The starting design was a 65-residue minibinder with three strands and a helix, and it had no reliably predicted position on its target, a GHKL domain-containing protein from Bacteroidota.

Target sequence: MNLTFNFIKSVSNIYDEMIENGFSLVYLGEFSHEITKMFTQMAESDMEKNSEERSVQRKVYHVMVETLQNMNKHSDEIKDGNIGNGLFIIGKKQDTYYIITSNKVAEQHKEPLERALNQVNAATKEELNQMYRKQIREGKLSDKGGAGLGLIDIARKIGEPLNYQFLQLDESNYFFILKVEINAKKFGKEN

Starting design: EKPYKVTGKIEPPSDKYYKATIERIDKKTGDVFTTRILFEKKPEETKIGKEIFNIFLEKQLKDNQ

Predicted structure:
Amino acid sequence: MNLTFNFIKSVSNIYDEMIENGFSLVYLGEFSHEITKMFTQMAESDMEKNSEERSVQRKVYHVMVETLQNMNKHSDEIKDGNIGNGLFIIGKKQDTYYIITSNKVAEQHKEPLERALNQVNAATKEELNQMYRKQIREGKLSDKGGAGLGLIDIARKIGEPLNYQFLQLDESNYFFILKVEINAKKFGKEN
Amino acid sequence: EKPYKVTGKIEPPSDKYYKATIERIDKKTGDVFTTRILFEKKPEETKIGKEIFNIFLEKQLKDNQ
């Protein structure tokens, strides 16, 4: 079974929906702090070029950094014939920014990560704030499989549920796809 | 006939990355949509890299022909 075909089709469909009023930035390869810095600088430059509101720029920047750091934290090596450690896409369609990440997740990390995502998605804004303060006060981040400071912070910033998929790659691994949407009208006034 | 005009620029590779910039220009409004594509590894070295390259780069560049 060619499981990568479904992933590629999903990415293509998402890209086709994103191409409006802005930019798209795509990276395929290994992720590192150096790559995170380079990508955030390029995205900031593109948003400035498109005269995006400063408050929206800061939010998109923060979410982008958090998603890239989350990808680095949870990334597992992928052998030849699969994606090369990960995929990162940022783009804009109309008034919505889309940030999409994909990385390999080992089977033992799928359920804890999915549980963390469900916890975050079920939480109200006030509950997310409480979860965030608790994580900071206790000085301990959950392990890779629990709701970490990154996922909580992303959800707090966007105010929308995190969209995700796990596509089985083989008996021991999944492709984890995270899609984050930032509606510029909700967070930046255009008046 | 397509509703947009495509222009493209494949930048010289850096030490670490292949880079391309593709602009699509809406013929009706003049709006410009920009895609920046970077690959750490040559796309032909993996099946997925090859397919992603086709989606984002080759498809866009073929419209410029």

All structures and effects described here were computed, not measured by experiment.

## Variant 1

The binder was changed by Arg36Gly, with no net effect on predicted binding. This removed a long, positive side chain from strand 3, but neither version docked convincingly, so the starting design remained the current lead.

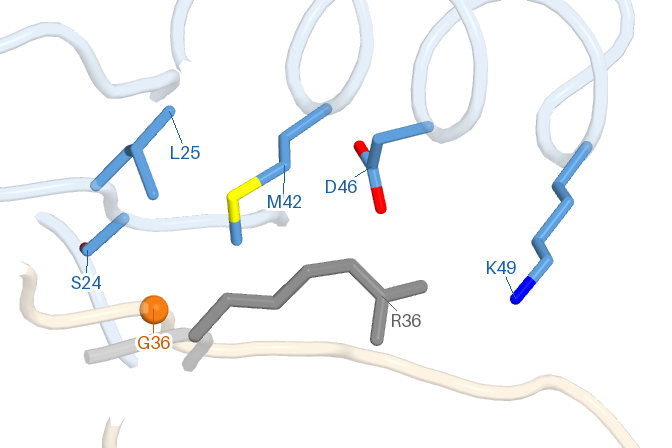
Arg36Gly is shown with the old side chain in gray, the new residue in orange, and target Ser24, Leu25, Met42 and Asp46 in blue. Each close-up shows one of several predicted models, with close polar atoms joined by dashes; the discussion ignores those that don't recur across predictions.

## Variant 2

In the presence of Thr46Asn + Phe56Leu, predicted binding appeared unaffected. Both substitutions lay in the helix, and the binder still had no settled placement.

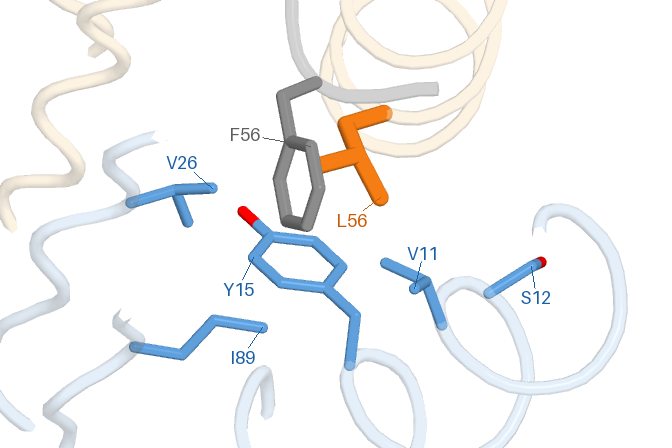
Phe56Leu is shown with target Val11, Tyr15 and Val26.

## Variant 3

For this binder, Lys16Tyr + Phe56Arg hindered predicted binding. A loop lost a positive charge and the helix gained one, but there were no trustworthy contacts to explain the decline.

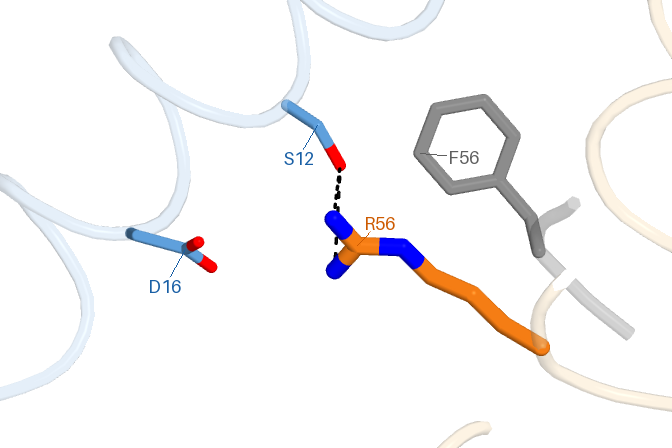
Phe56Arg appears with target Ser12 and Asp16, the old binder overlaid on the new pose.

## Variant 4

Pro13Phe + Phe33Lys appeared beneficial to modelled binding, and this variant became the current lead. The binder now had a defined position. Phe13 on strand 1 rested against target Met38, while Lys33 on strand 3 met target Glu20 and Asn21, hydrogen-bonding to the former's backbone. Replacing proline may have steadied the strand while adding hydrophobic surface, though neither substitution was tested alone.

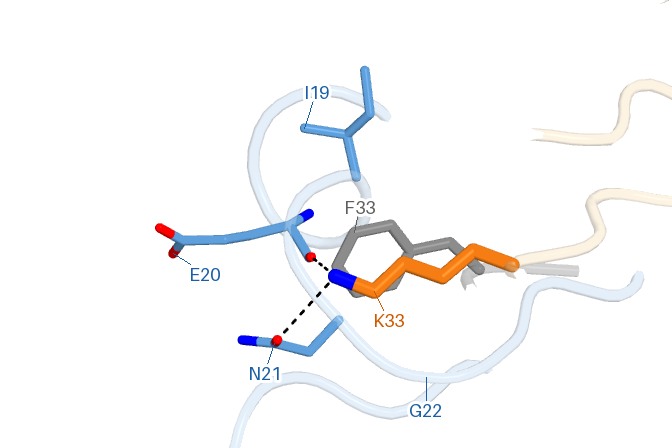
Phe33Lys is shown with target Ile19, Glu20, Asn21 and Gly22.

## Variant 5

Next came Phe39Ile + Phe56Val, which hurt predicted binding. Phe39 on strand 3 had only grazed target Leu28, whereas Phe56 had covered target Val11 and Tyr15. With both rings gone, the placement became uncertain again. Valine is short and a poor helix former, which may have contributed.

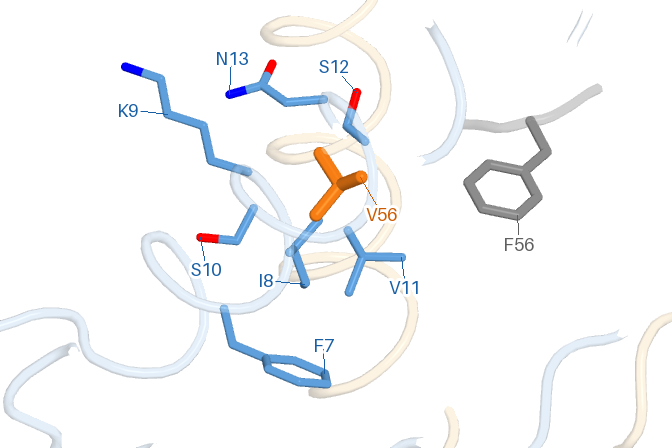
Phe56Val appears with target Ile8, Val11 and Ser12, the variant overlaid on the earlier pose.

## Variant 6

Changing the binder by Lys19Leu enhanced predicted binding, and the substitution was kept. Neither side chain at this strand 2 position consistently touched the target, suggesting an indirect effect. Elsewhere, binder Leu38 traded target Met42 for Tyr27, binder Ile48 replaced Ile52 against target Leu28, and binder Arg36 stopped packing against target Met42.

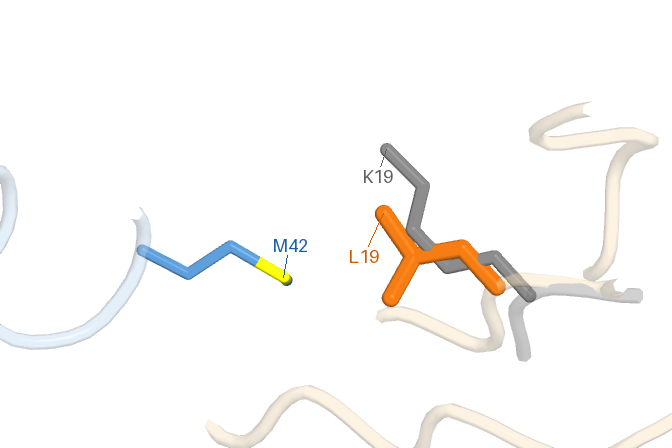
Lys19Leu is shown with target Met42.

## Variant 7

With Arg36Lys + Phe56Met + Lys59Arg, predicted binding appeared diminished. Lys36 preserved arginine's salt bridge to target Asp46, but lost its contacts with target Leu25 and the Met42 backbone and sat near the target's like-charged Lys49. In the helix, Met56 exchanged target Val11 for Val26. Arg59 gained a hydrogen bond to target Ser12 and a salt bridge to Asp16, apparently too little compensation.

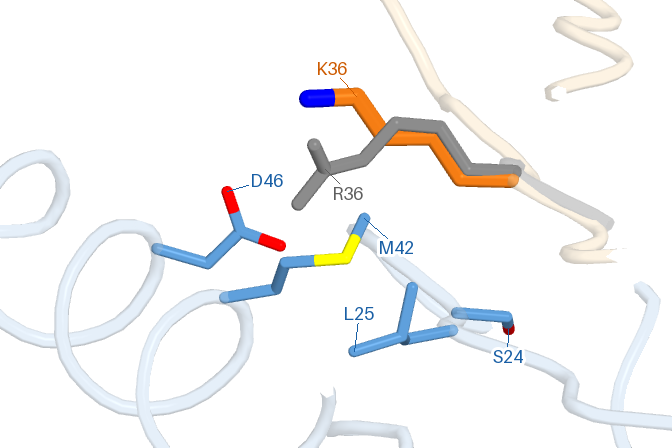
Arg36Lys is shown with target Leu25, Met42 and Asp46.

## Variant 8

Phe13Lys + Thr34Ile + Arg36Met severely hindered modelled binding. Phe13 had been lying against target Met42, whereas Lys13 merely brushed target Met38. Ile34 added a backbone hydrogen bond to target Gly22, but Met36 gave up the salt bridge to target Asp46 and the hydrogen bond to Met42. Putting charge beside hydrophobic methionines and removing it beside an aspartate were both plausible costs.

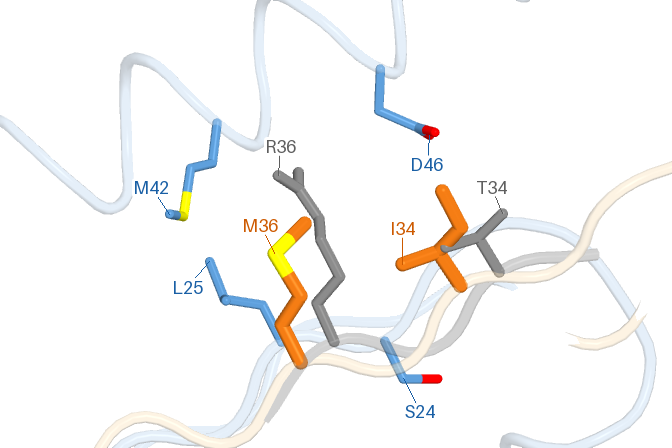
Arg36Met and Thr34Ile are shown with target Ser24, Leu25, Met42 and Asp46.

## Variant 9

Lys33Phe + Glu45Thr + Asp63Leu appeared highly beneficial to predicted binding, and all three entered the current lead. Phe33 sacrificed a salt bridge with target Glu20 to spread across target Ile19, Asn21, Gly22 and Phe23. In the helix, Thr45 swapped a hydrogen bond to target Asn85 for packing against Leu28. Leu63 removed a negative charge near target Glu20 and reached Ile19. Less repulsion and more hydrophobic burial could explain the gain, although the individual contributions were not separated.

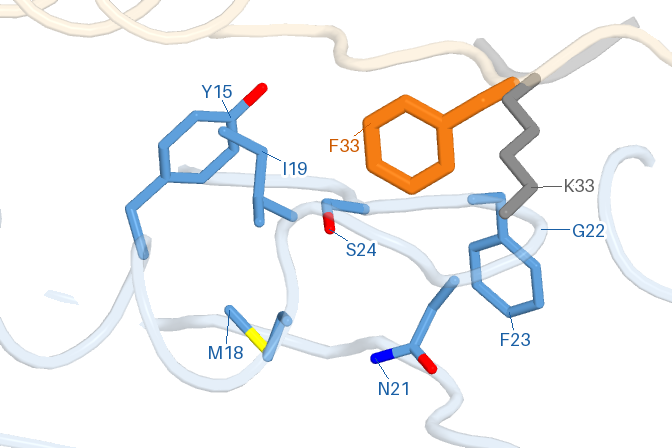
Lys33Phe is shown with target Ile19, Asn21, Gly22 and Phe23.

## Variant 10

Then came Arg36Ala + Lys59Ser, which badly hurt computed binding. Ala36 retained backbone pairing with target Ser24 and Val26 but none of arginine's side-chain contacts. In the current lead, Lys59 reached target Ser12, Tyr15 and Asp16. Serine lost the first and reduced the salt bridge with the last to a hydrogen bond. Backbone pairing apparently could not make up for two missing charge pairs.

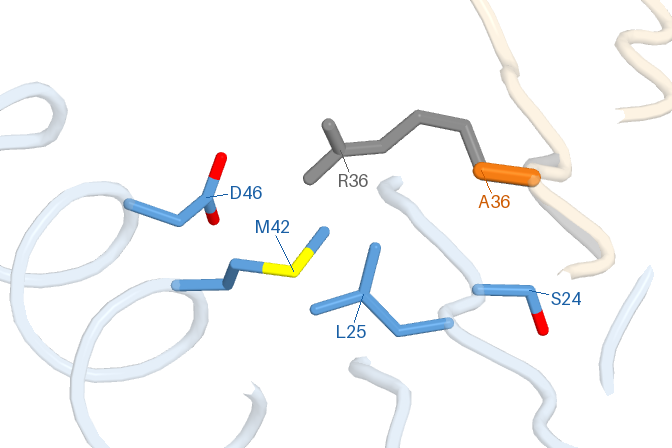
Arg36Ala is shown with target Ser24, Leu25, Met42 and Asp46.

## Variant 11

The binder was changed by Arg36Tyr + Phe56Leu, and a large predicted impairment followed. Tyr36 lay against target Phe23, Leu25 and Met42 but offered no charge for Asp46. The smaller Leu56 kept target Tyr15 and lost Val11, while binder Phe33 lost target Ile19 and Phe23. Tyrosine's extra packing seemed a poor trade for these losses.

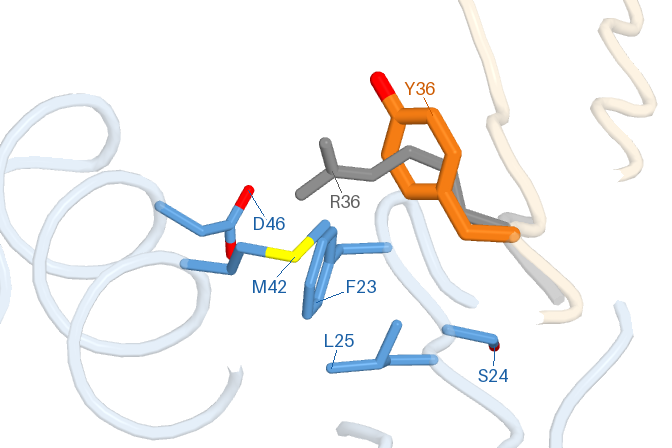
Arg36Tyr is shown with target Phe23, Leu25, Met42 and Asp46.

## Variant 12

In the presence of Phe33Leu + Phe56Gln, modelled binding appeared diminished. Leu33 touched only target Asn21, one of the ring's four partners. Polar Gln56 lost the target's hydrophobic Val11, and binder Lys59 let go of target Ser12, suggesting a looser fit between the helices.

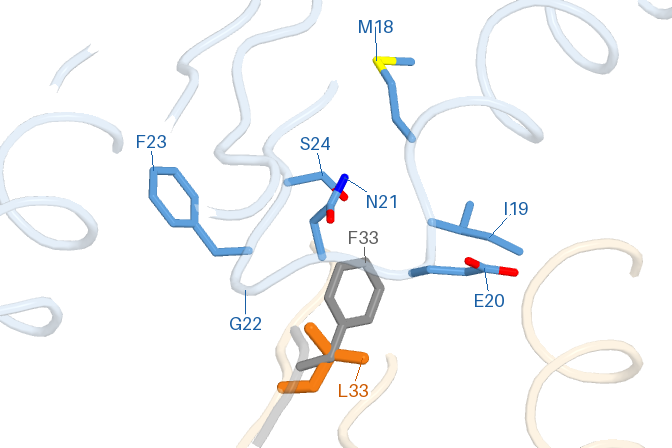
Phe33Leu is shown with target Ile19, Asn21, Gly22 and Phe23.

## Variant 13

For this binder, Arg36Tyr + Ile52Leu + Phe56Leu greatly hindered predicted binding. The losses of variant 11 recurred, and the added helix substitution brought no rescue: Leu52 held target Val11 but lacked isoleucine's contact with Leu28.

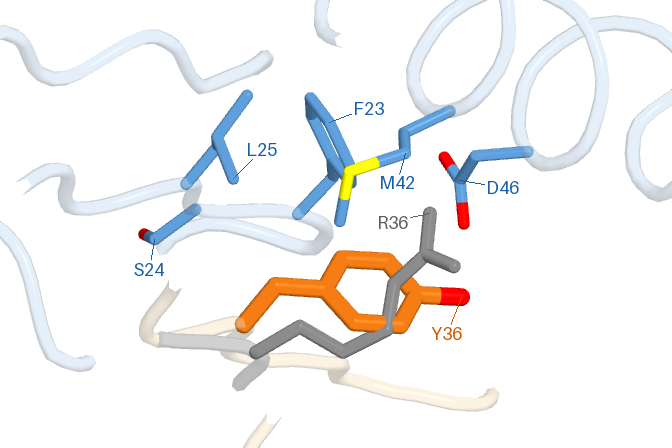
Arg36Tyr appears with target Phe23, Ser24, Leu25, Met42 and Asp46.

## Variant 14

Phe33Glu appeared inconsequential for predicted binding, and the current lead stood. Glutamate touched only target Glu20 and Asn21, so the ring's broader packing seemed dispensable. This hinted that positions 45 and 63 mattered in variant 9, though removing Lys33 might also have helped.

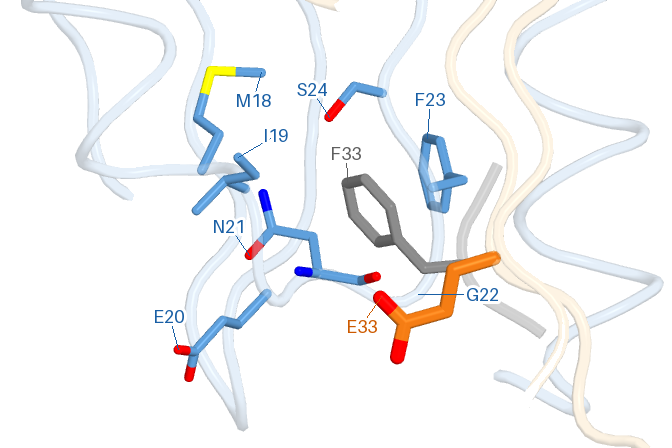
Phe33Glu is shown with target Ile19, Glu20, Asn21 and Phe23.

## Variant 15

The next substitution, Thr35Val, hurt predicted binding. Valine is about threonine's size and kept this strand 3 position against target Tyr15 and Ser24, but it lacked the hydroxyl that hydrogen-bonded to that tyrosine. That bond was the likeliest cost, although binder Arg36 also lost its hydrogen bond to target Met42, and binder Gln60 left target Ile19.

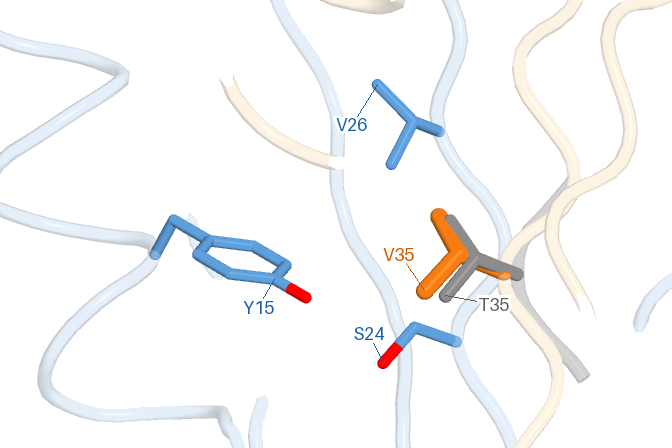
Thr35Val is shown with target Tyr15, Ser24 and Val26.

## Variant 16

Changing the binder by Gly8Ala + Val32Ile + Arg36Lys had no net predicted effect, and none was retained. Binder positions 8 and 32 had little or no target contact before or after. Lys36 kept the backbone pairing and target Leu25, but lost the bonds to target Met42 and Asp46 and approached Lys49. The contacts did not explain this tolerance, though keeping a long, positive side chain may have helped.

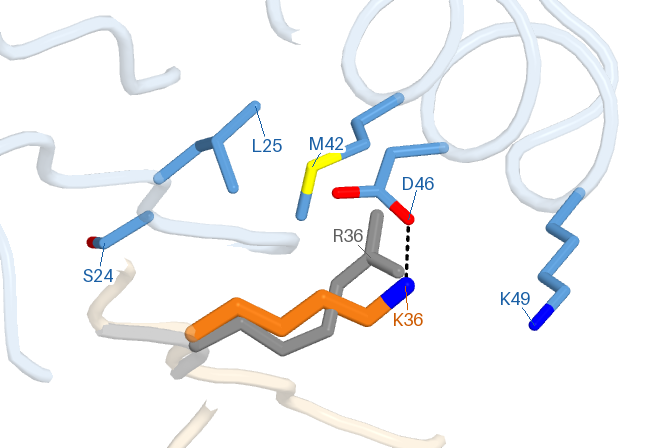
Arg36Lys is shown with target Leu25, Met42, Asp46 and Lys49.

## Variant 17

With Lys16Tyr + Glu40Thr + Lys59Leu, computed binding appeared diminished. Tyr16 lost the loop's salt bridge to target Glu34, and Leu59 lost the helix's bridge to target Asp16 and hydrogen bond to Ser12. On strand 3, Thr40 kept backbone pairing with target Leu28 but withdrew from Gly29 and Glu30. These losses probably outweighed any relief from repulsion by target Glu30.

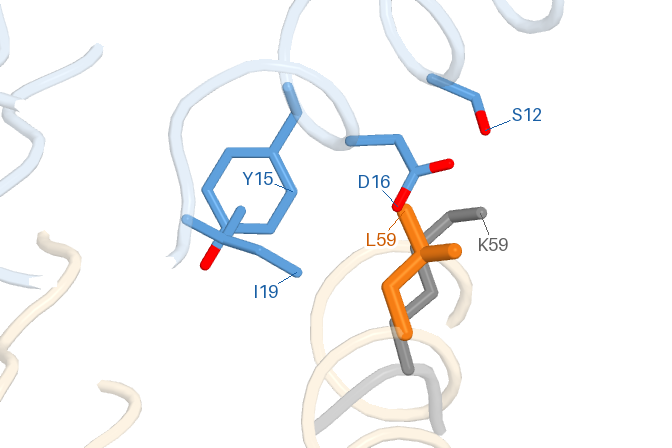
Lys59Leu is shown with target Ser12, Tyr15 and Asp16.

## The resulting interface

The best design overall was variant 9, predicted to bind far better than the start. It carried Pro13Phe + Lys19Leu + Glu45Thr + Asp63Leu, with position 33 back at its original phenylalanine.

Final design: EKPYKVTGKIEPFSDKYYLATIERIDKKTGDVFTTRILFEKKPETTKIGKEIFNIFLEKQLKLNQ

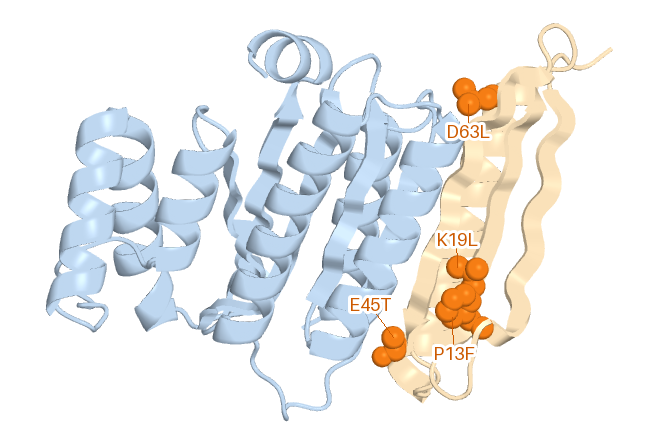
The whole complex is shown with the target pale blue, the binder pale orange and side chains differing from the start as orange spheres.

The predictions favored a binder strand whose backbone, at positions 34, 36, 38 and 40, paired with target Ser24, Val26 and Leu28. Along it, they favored a hydroxyl at 35 for target Tyr15 and a long, positive side chain at 36 near target Asp46. Position 33 accepted either phenylalanine or glutamate, and leucine at 19 helped without steady contact.

Mostly from combined substitutions, they also favored phenylalanine at 13 for the target's methionines and at 56 for target Val11 and Tyr15, uncharged residues at 45 and 63 for target Leu28 and Ile19, and lysines at 16 and 59 for target Glu34 and Asp16. The changes to avoid were neutralizing position 36, replacing the rings at 13 or 56, removing the hydroxyl at 35, and leaving those acidic target residues without positive partners.